# Redesigning a minibinder for a MurNAc-LAA domain protein

The target is a MurNAc-LAA domain-containing protein from Chloroflexota.

Target sequence: MGIIAGHWQSDSGAICDDGLQEVDVNLQIAQATVELLRAQGYRAELLAEFDPALDGYVAAALVSVHCDSCVADLSGFKVARLTDSAVPETEDRLVDALYQAYEVETGLAPHPNTITNDMRQYHAFRRIAPATPGAIIECGFLGGDRLMLTHQQDRVARGIAEGIIAFLSPE

Starting binder: MTKEYKYEYGKKLFEFLLNQIHGEHQSSEEEHEEYKELLKYFGEDKIIEFGMEMSKRFKKNGSLTEEDFEEIYKKVF

The predicted pose of the binder on its target:
């Protein structure tokens, strides 16, 4: 399965007033998620934002890791998938598994009312093989959830990994 | 390279980082190529300095104006 580190090898993502770059947070979380999945015996790989491997990518799942605004005084996470998915029931199961596990592990509340059309039309969802289920997670707001996203990344990565494991091994 | 080209690239940097400042914007292939040009032109350290100033002003004022761009540009470059 594939884990995208959002903005990695592409751009900074958000740049916060203290110099924190979203890309560094995304990479740290994505790498930790891959390590947790591998430790549980899953084949997992870290992917760049526009990794050439995404073209026709065949896997049990693809999850892209991003973080939200440094400047918004908001808190919460959100998970989205492609609007016109070729595998909508499978992808809904992936999304639901991520919502459930991530909320349990981090204690952050879902924030689905800020899901954007850009998230639902995320470039990787259209590059991967149509049967590969894909999701993007905004792990929290770099402003309101800073402590979680920078100092409790073990909980963040565990929430994502447990959601993926639940999806891959239902029941 | 003329002073006008540097100023134009400065505006492109401002617009790029403004799109990122909200945190809801997802990467696109066009933005990927734009960032590569900006990175080659300005270097990472200057881009980070510029972005830090933008975020500071946005947090204080709730928005960024053309005057903010001018002041940040003058300060960083």
């Amino acid at each position: 399965m594939g884990i995208i580190a959002g903005h990695w090898q592409s751009d900074s993502g958000a740049i916060c007033d203290d110099g924190l770059q979203e890309v560094d947070v995304n990479l740290q979380i994505a790498q930790a998620t891959v390590e947790l999945l591998r430790a549980q015996g899953y084949r997992a790989e870290l992917l760049a934002e526009f990794d050439p491997a995404l073209d026709g990518y065949v896997a049990a799942a693809l999850v892209s890791v991003h973080c939200d605004s440094c400047v918004a005084d908001l808190s919460g996470f959100k998970v989205a998938r492609l609007t016109d998915s070729a595998v909508p029931e499978t992808e809904d199961r992936l999304v639901d598994a991520l919502y459930q596990a991530y909320e349990v592990e981090t204690g952050l509340a879902p924030h689905p009312n800020t899901i954007t059309n850009d998230m639902r039309q995320y470039h990787a969802f259209r590059r991967i093989a149509p049967a590969t289920p894909g999701a993007i997670i905004e792990c929290g707001f770099l402003g309101g959830d800073r402590l979680m996203l920078t100092h409790q990344q073990d909980r963040v990565a565990r929430g994502i990994a447990e959601g993926i494991i639940a999806f891959l091994s239902p029941e | 390279m003329t002073k006008e080209y540097k100023y134009e690239y400065g505006k492109k940097l401002f617009e790029f980082l403004l799109n990122q400042i909200h945190g809801e914007h997802q990467s696109s292939e066009e933005e990927h190529e734009e960032y590569k040009e900006l990175l080659k032109y300005f270097g990472e350290d200057k881009i980070i300095e510029f972005g830090m100033e933008m975020s500071k002003r946005f947090k204080k004022n709730g928005s960024l104006t053309e005057e903010d761009f001018e002041e940040i540009y003058k300060k960083v470059f």

All structures and binding outcomes here are computed predictions, not laboratory measurements.

## Trial 1: Q20F+I48V

The binder's Gln20, in helix 1, rests against target Gly13, while its Ile48, in helix 3, touches target Gln21. With phenylalanine and valine in their places, the design is predicted to bind more tightly and becomes the best design so far.

Phe20 spreads across target His7, Gly13 and Ala14, and Val48 keeps the old contact. Binder Lys59 loses some packing but retains its salt bridge to target Asp17. A flat ring plausibly suits the exposed backbone around glycine and alanine, though either replacement could contribute.

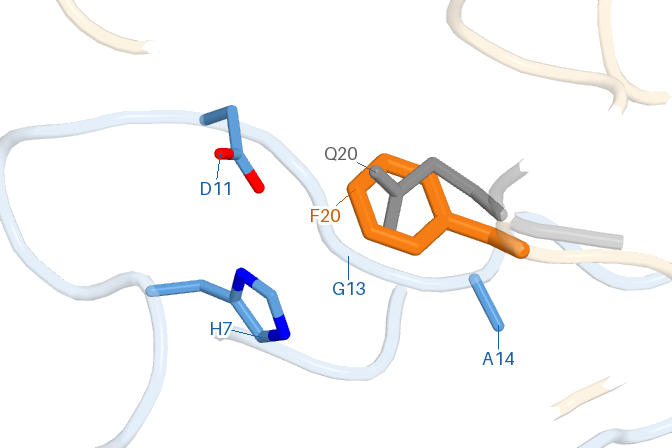
Q20F beside target His7, Gly13 and Ala14, with the old side chain gray, the new one orange and target residues blue. Throughout, dashed lines are the polar contacts of just the one model drawn; some don't hold up in repeat predictions, and the text doesn't count them.

## Trial 2: H32N+K59Y

Binder His32, in helix 2, hydrogen-bonds to target Ser10 and touches Phe50. Binder Lys59, in helix 3, pairs with target Asp17. The variant comes out far behind in the prediction and is dropped.

It cannot be reliably placed on the target. Tyrosine lacks the charge for a salt bridge and asparagine lacks histidine's ring, so either loss might be responsible.

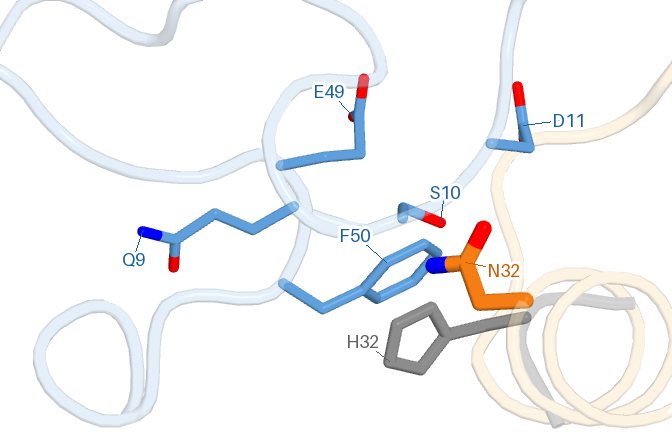
H32N, overlaid on the earlier design's pose, near target Ser10 and Phe50.

## Trial 3: F20S+I21R

In helix 1, Phe20 covers target His7, Gly13 and Ala14. Its neighbor Ile21 touches target Val71 and makes a backbone hydrogen bond to target Ser69. The calculation strongly disfavors this pair.

Ser20 only grazes target Gly13 and Ala14, and Arg21 hardly reaches Ser69. Exchanging hydrophobic side chains for polar ones probably strips away useful packing.

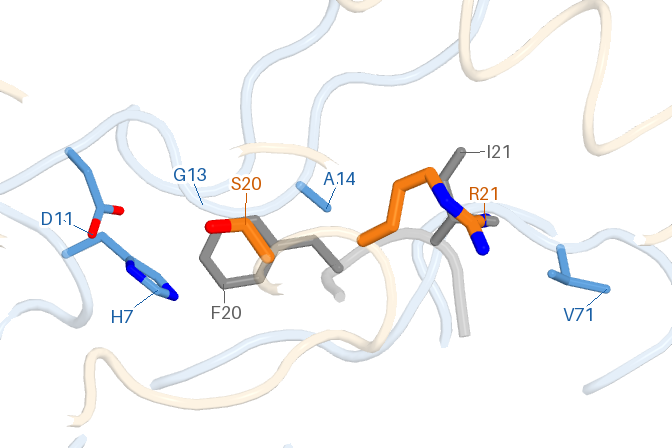
F20S+I21R with target His7, Gly13, Ala14 and Val71.

## Trial 4: Y41V+E44K

Binder Tyr41, in helix 2, has no lasting target contact, while Glu44, in helix 3, hydrogen-bonds to target Gln21. This variant outperforms the best design so far in silico, and both replacements are carried forward.

Val41 stays off the target and Lys44 merely brushes Gln21, so the contacts do not explain the gain. One possibility is that a less negative binder better suits this acidic site.

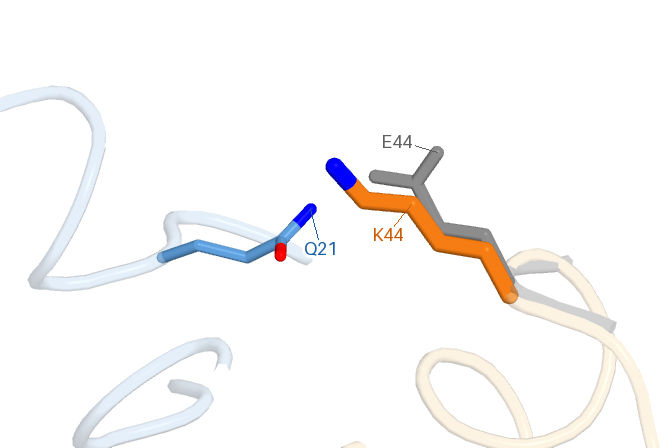
E44K next to target Gln21.

## Trial 5: M52V+F58Y

In helix 3, Met52 lies along target Asp17, Asp18 and Gly19, while binder Phe58 has no consistent target partner at this stage. The prediction is essentially unchanged, and neither replacement is kept.

The shorter Val52 reaches only Asp17, and Tyr58 meets target Val71. Lost and gained packing may cancel, or both may matter little.

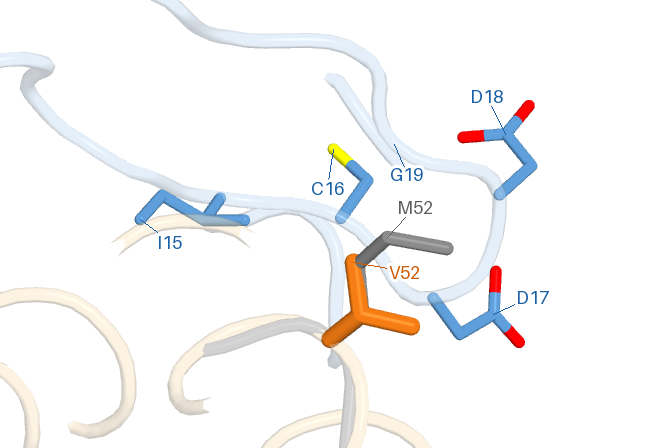
M52V beside target Asp17, Asp18 and Gly19.

## Trial 6: F20G+F58L

Glycine removes the binder's ring from target His7, Gly13 and Ala14, and leucine replaces the unengaged Phe58 in helix 3. The result is predicted to bind more weakly.

Gly20 keeps just a faint contact with target Ala14, although Leu58 reaches target Val71. As with serine, a small residue at position 20 seems to leave too much surface uncovered.

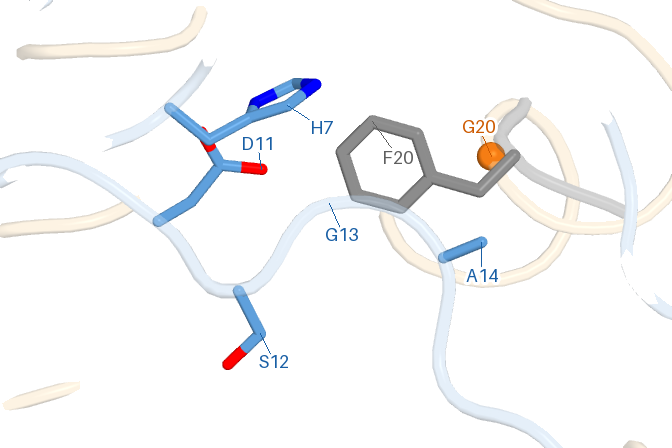
F20G facing target His7, Gly13 and Ala14.

## Trial 7: K44A+K59E

Both lysines belong to helix 3, where Lys44 skims target Gln21 and Lys59 forms the salt bridge to target Asp17. Replacing them is predicted to destabilize the complex severely.

No dependable binding arrangement emerges. Glu59 would set a negative charge beside Asp17, and losing both lysines makes the binder more negative, so repulsion is a reasonable suspect.

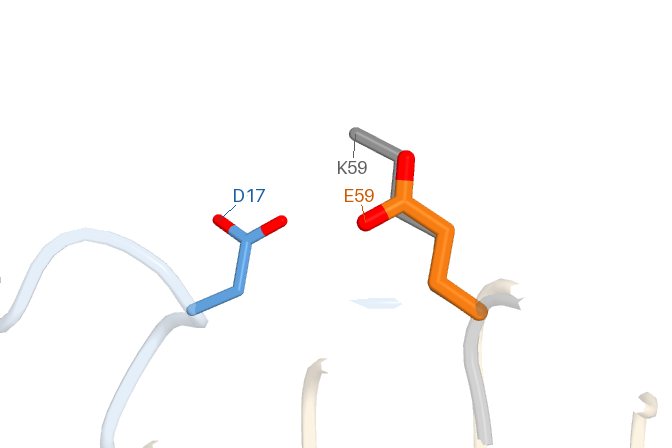
K59E, superimposed on the earlier design's pose, near target Asp17.

## Trial 8: F16Y+K56R

Binder Phe16, in helix 1, leans on target Asp11, and binder Lys56, in helix 3, on target Asp17. These conservative replacements come out about level in the prediction and are not adopted.

Both keep their packing. Tyr16 adds a hydrogen bond to Asp11, and Arg56 adds one to the backbone of Asp17. Such bonds may bring little when they simply replace bonds to water.

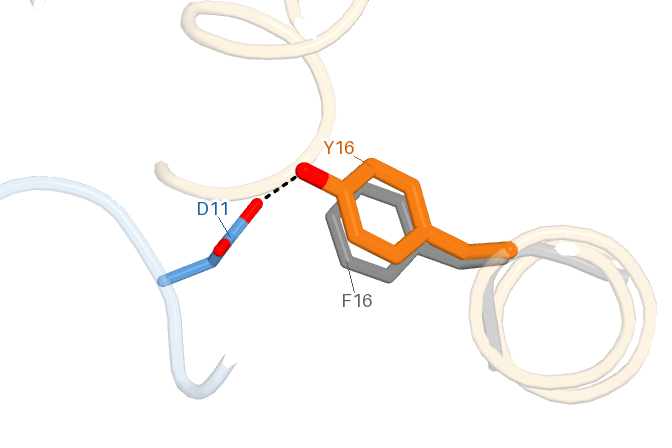
F16Y alongside target Asp11.

## Trial 9: F20M+S27L

Binder Phe20 sits over target His7, Gly13 and Ala14. Ser27, in the loop after helix 1, touches target Glu49 and Phe50. The variant underperforms in silico.

Met20 loses target His7, while Leu27 contacts His7 and Phe50 but leaves Glu49. A hydrogen bond from binder His25 to target Asp118 also appears. Flexible methionine may be a poor substitute for a ring, or leucine may be too bulky for the loop.

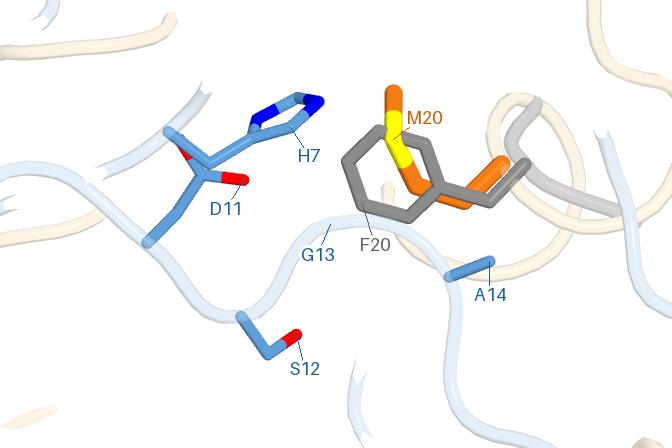
F20M against target His7, Gly13 and Ala14.

## Trial 10: V48R+S55Y

In helix 3, Val48 lightly touches target Ile15, Gly19 and Gln21. Binder Ser55 hydrogen-bonds to the backbone of target Ile15 and nestles against Cys16 and Asp17. The larger side chains are disfavored by the calculation.

Arg48 bonds to the backbone of target Gly19, and Tyr55 to that of target Cys70 and Val71, but the Ile15 bond disappears. Serine's close fit may be worth more than these additions.

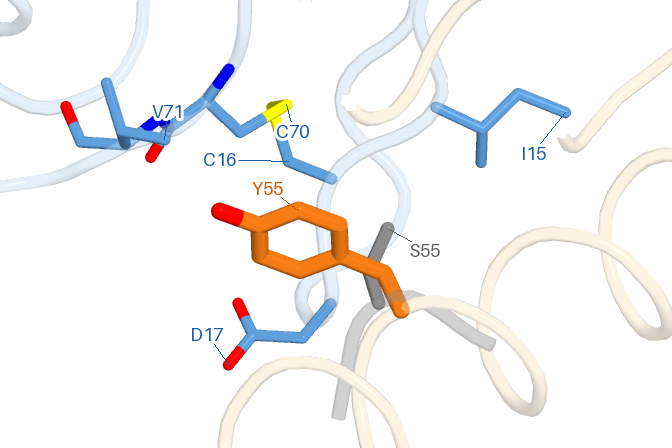
S55Y among target Ile15, Cys16, Asp17, Cys70 and Val71.

## Trial 11: S27L+D45K

The binder's loop residue Ser27 contacts target Glu49 and Phe50, whereas Asp45, in helix 3, has no regular target partner. This design comes out behind in the prediction.

Leu27 lies against target Asp11 and Phe50, Lys45 stays unengaged, and binder Glu24 gains hydrogen bonds to target Asp68 and Thr116. A second setback with Leu27 suggests a poor fit, and adding positive charge is evidently no guarantee of improvement.

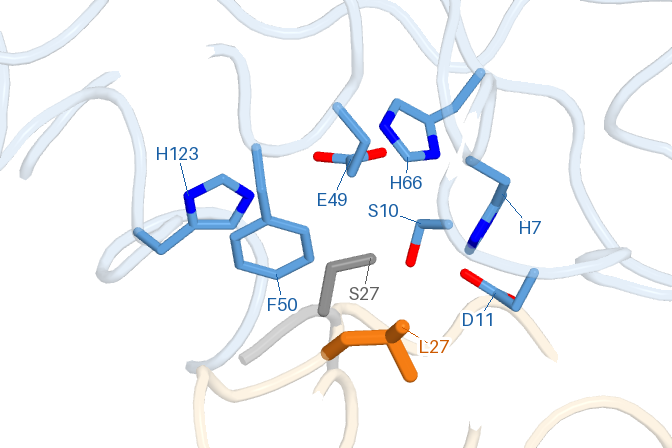
S27L near target Asp11, Glu49 and Phe50.

## Trial 12: E29L+G51P

Binder Glu29, in helix 2, rests on target Phe50, and Gly51, in helix 3, just reaches target Ile15. The pair is predicted to bind far more weakly.

Its position on the target is too uncertain to read contacts from. Proline commonly disrupts helices and could distort helix 3, but losing Glu29 may also matter.

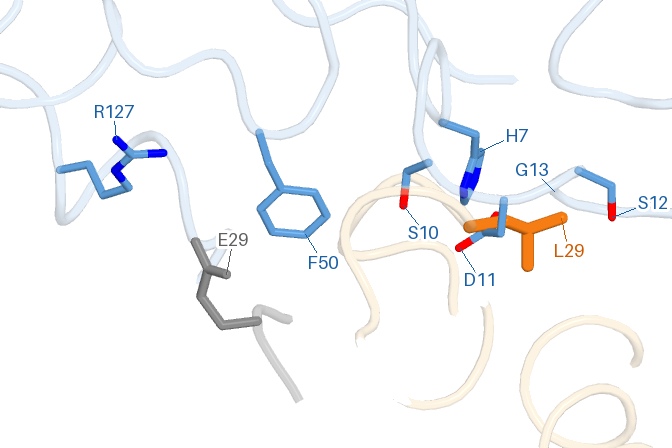
E29L, laid over the earlier design's pose, with target Phe50 and Arg127.

## Trial 13: E29I+K44Q

Isoleucine replaces binder Glu29 against target Phe50, and glutamine replaces binder Lys44 at the edge of target Gln21. In silico, the variant underperforms by a wide margin.

Again there is no trustworthy placement. Both hydrophobic replacements at position 29 accompany large losses, hinting that glutamate's charge is useful, perhaps because target Arg127 is nearby. Removing the charge of Lys44 could contribute too.

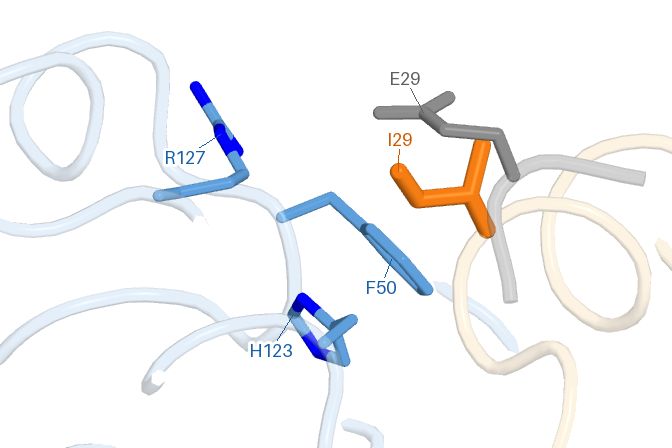
E29I, overlaid on the earlier design's pose, near target Phe50, His123 and Arg127.

## Trial 14: F16I+S28D

Binder Phe16 contacts target Asp11, and the binder's loop residue Ser28 grazes target Phe50. The calculation shows no clear preference, so the best design so far stands.

Ile16 lets go of Asp11, and Asp28 remains peripheral. Binder Ser27 gains a hydrogen bond to target Asp11, while binder Tyr35 loses target Ser10. The ring at position 16 appears dispensable here.

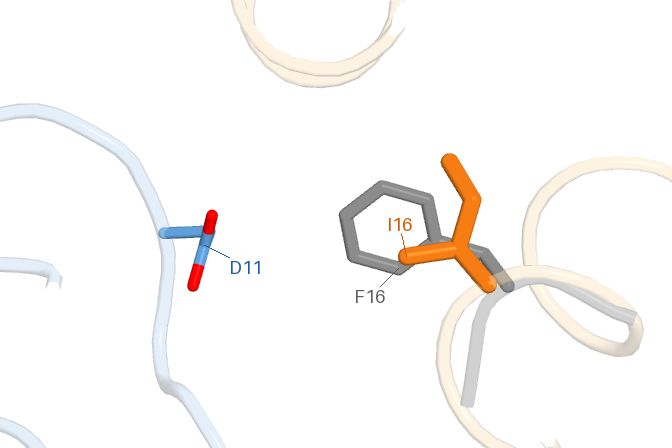
F16I beside target Asp11.

## Trial 15: F16N+S55G

Binder Phe16 touches target Asp11, while binder Ser55 bonds to the backbone of target Ile15 and fits against Cys16 and Asp17. These replacements are predicted to destabilize the complex.

Asn16 makes no lasting contact, and Gly55 only skims Asp17. Since the previous trial tolerates losing the Phe16 contact, the missing serine hydroxyl is the likelier cause.

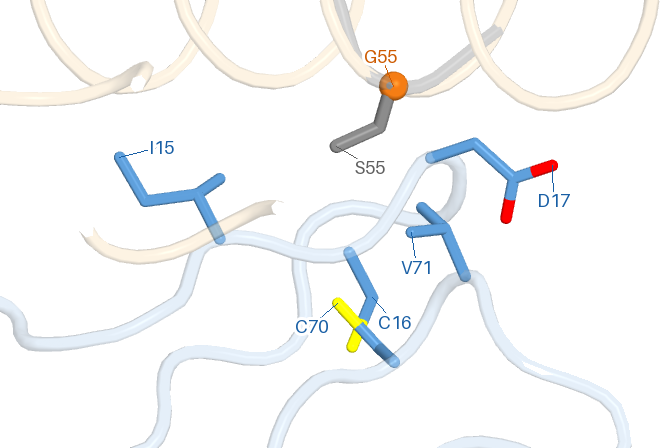
S55G by target Ile15, Cys16 and Asp17.

## Trial 16: H25M+E29D

His25, in the binder's loop, loosely contacts target His7, His66, Asp118 and Glu138. Binder Glu29 lies on target Phe50. Weaker binding is predicted for this variant.

Met25 settles against target His66, Tyr122 and Ile136, but Asp29 scarcely reaches Phe50. Aspartate preserves the charge, so glutamate's length may matter as well, unless methionine is itself unsuited to this partly polar pocket.

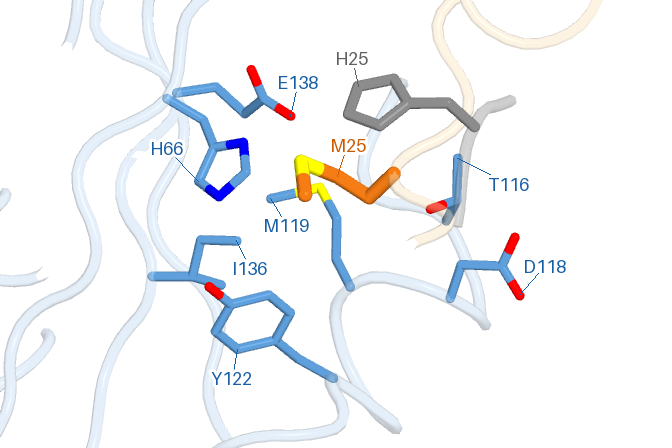
H25M among target His66, Tyr122 and Ile136.

## Trial 17: Y35F+K56V

Binder Tyr35, in helix 2, sits against target Ser10 and Asp11, and binder Lys56 against target Asp17. The variant roughly ties in silico and is set aside.

Phe35 and Val56 preserve those contacts, suggesting that neither the hydroxyl nor the charge is essential. Elsewhere, binder Glu24 gains bonds to target Asp68 and Thr116, while binder Glu29 slips off target Phe50.

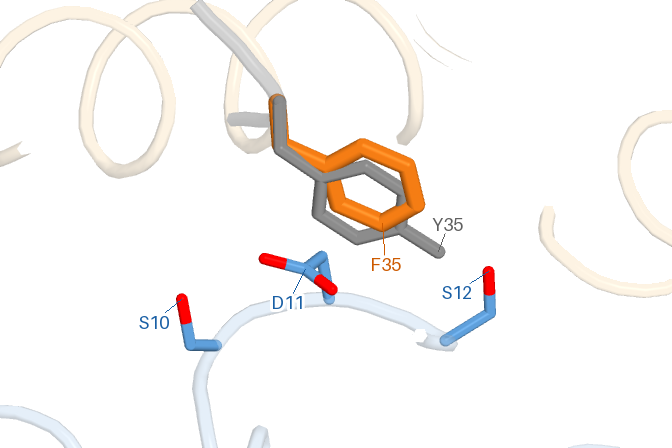
Y35F next to target Ser10 and Asp11.

## Trial 18: E24K+S27N

In the binder's loop, Glu24 brushes target Asp118, and Ser27 meets target Glu49 and Phe50. Predicted binding stays about the same, and the replacements are not retained.

Lys24 remains marginal, while Asn27 shifts to target Tyr122. Position 27 may accept a modest polar side chain more readily than leucine.

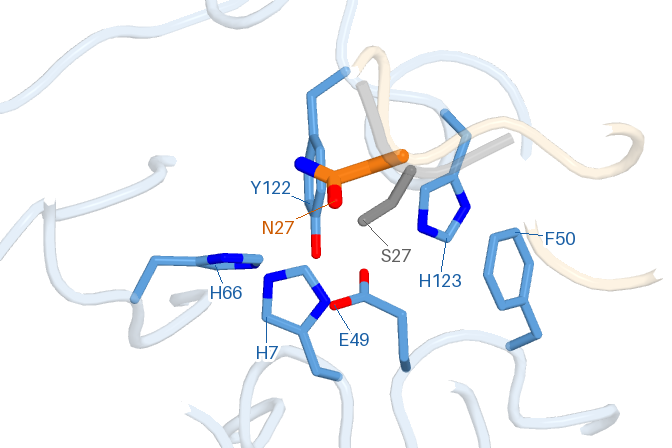
S27N with target Glu49, Phe50 and Tyr122.

## The final design: Q20F+Y41V+E44K+I48V

The overall best design combines the replacements from trials 1 and 4. It comes out far ahead of the starting binder in the prediction, with a confidently modelled interface.

Final binder: MTKEYKYEYGKKLFEFLLNFIHGEHQSSEEEHEEYKELLKVFGKDKIVEFGMEMSKRFKKNGSLTEEDFEEIYKKVF

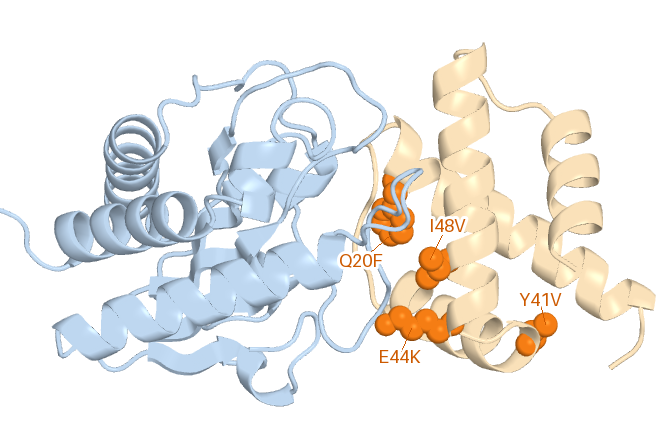
The final complex, with the target pale blue, the binder pale orange and side chains that differ from the start as orange spheres.

## What this target wants from a binder

Because the replacements come in pairs, lessons about single positions are inferences. In helix 1, the predictions favor an aromatic ring at position 20 over target His7, Gly13 and Ala14, with binder Leu17 resting on target Ile15.

In the loop and helix 2, they favor a small polar residue at 27, glutamate at 29 and histidine at 32, around target Ser10 and Phe50. Either tyrosine or phenylalanine serves at 35.

In helix 3, they favor serine at 55 for the backbone of target Ile15, and lysine at 59 for target Asp17. Lysine at 44 may help, while binder positions 16, 52 and 56 look more permissive.

The predictions argue against shrinking position 20, putting hydrophobic residues at 27 or 29, replacing Ser55 with glycine or tyrosine, losing the positive charge at 59, and placing proline in helix 3.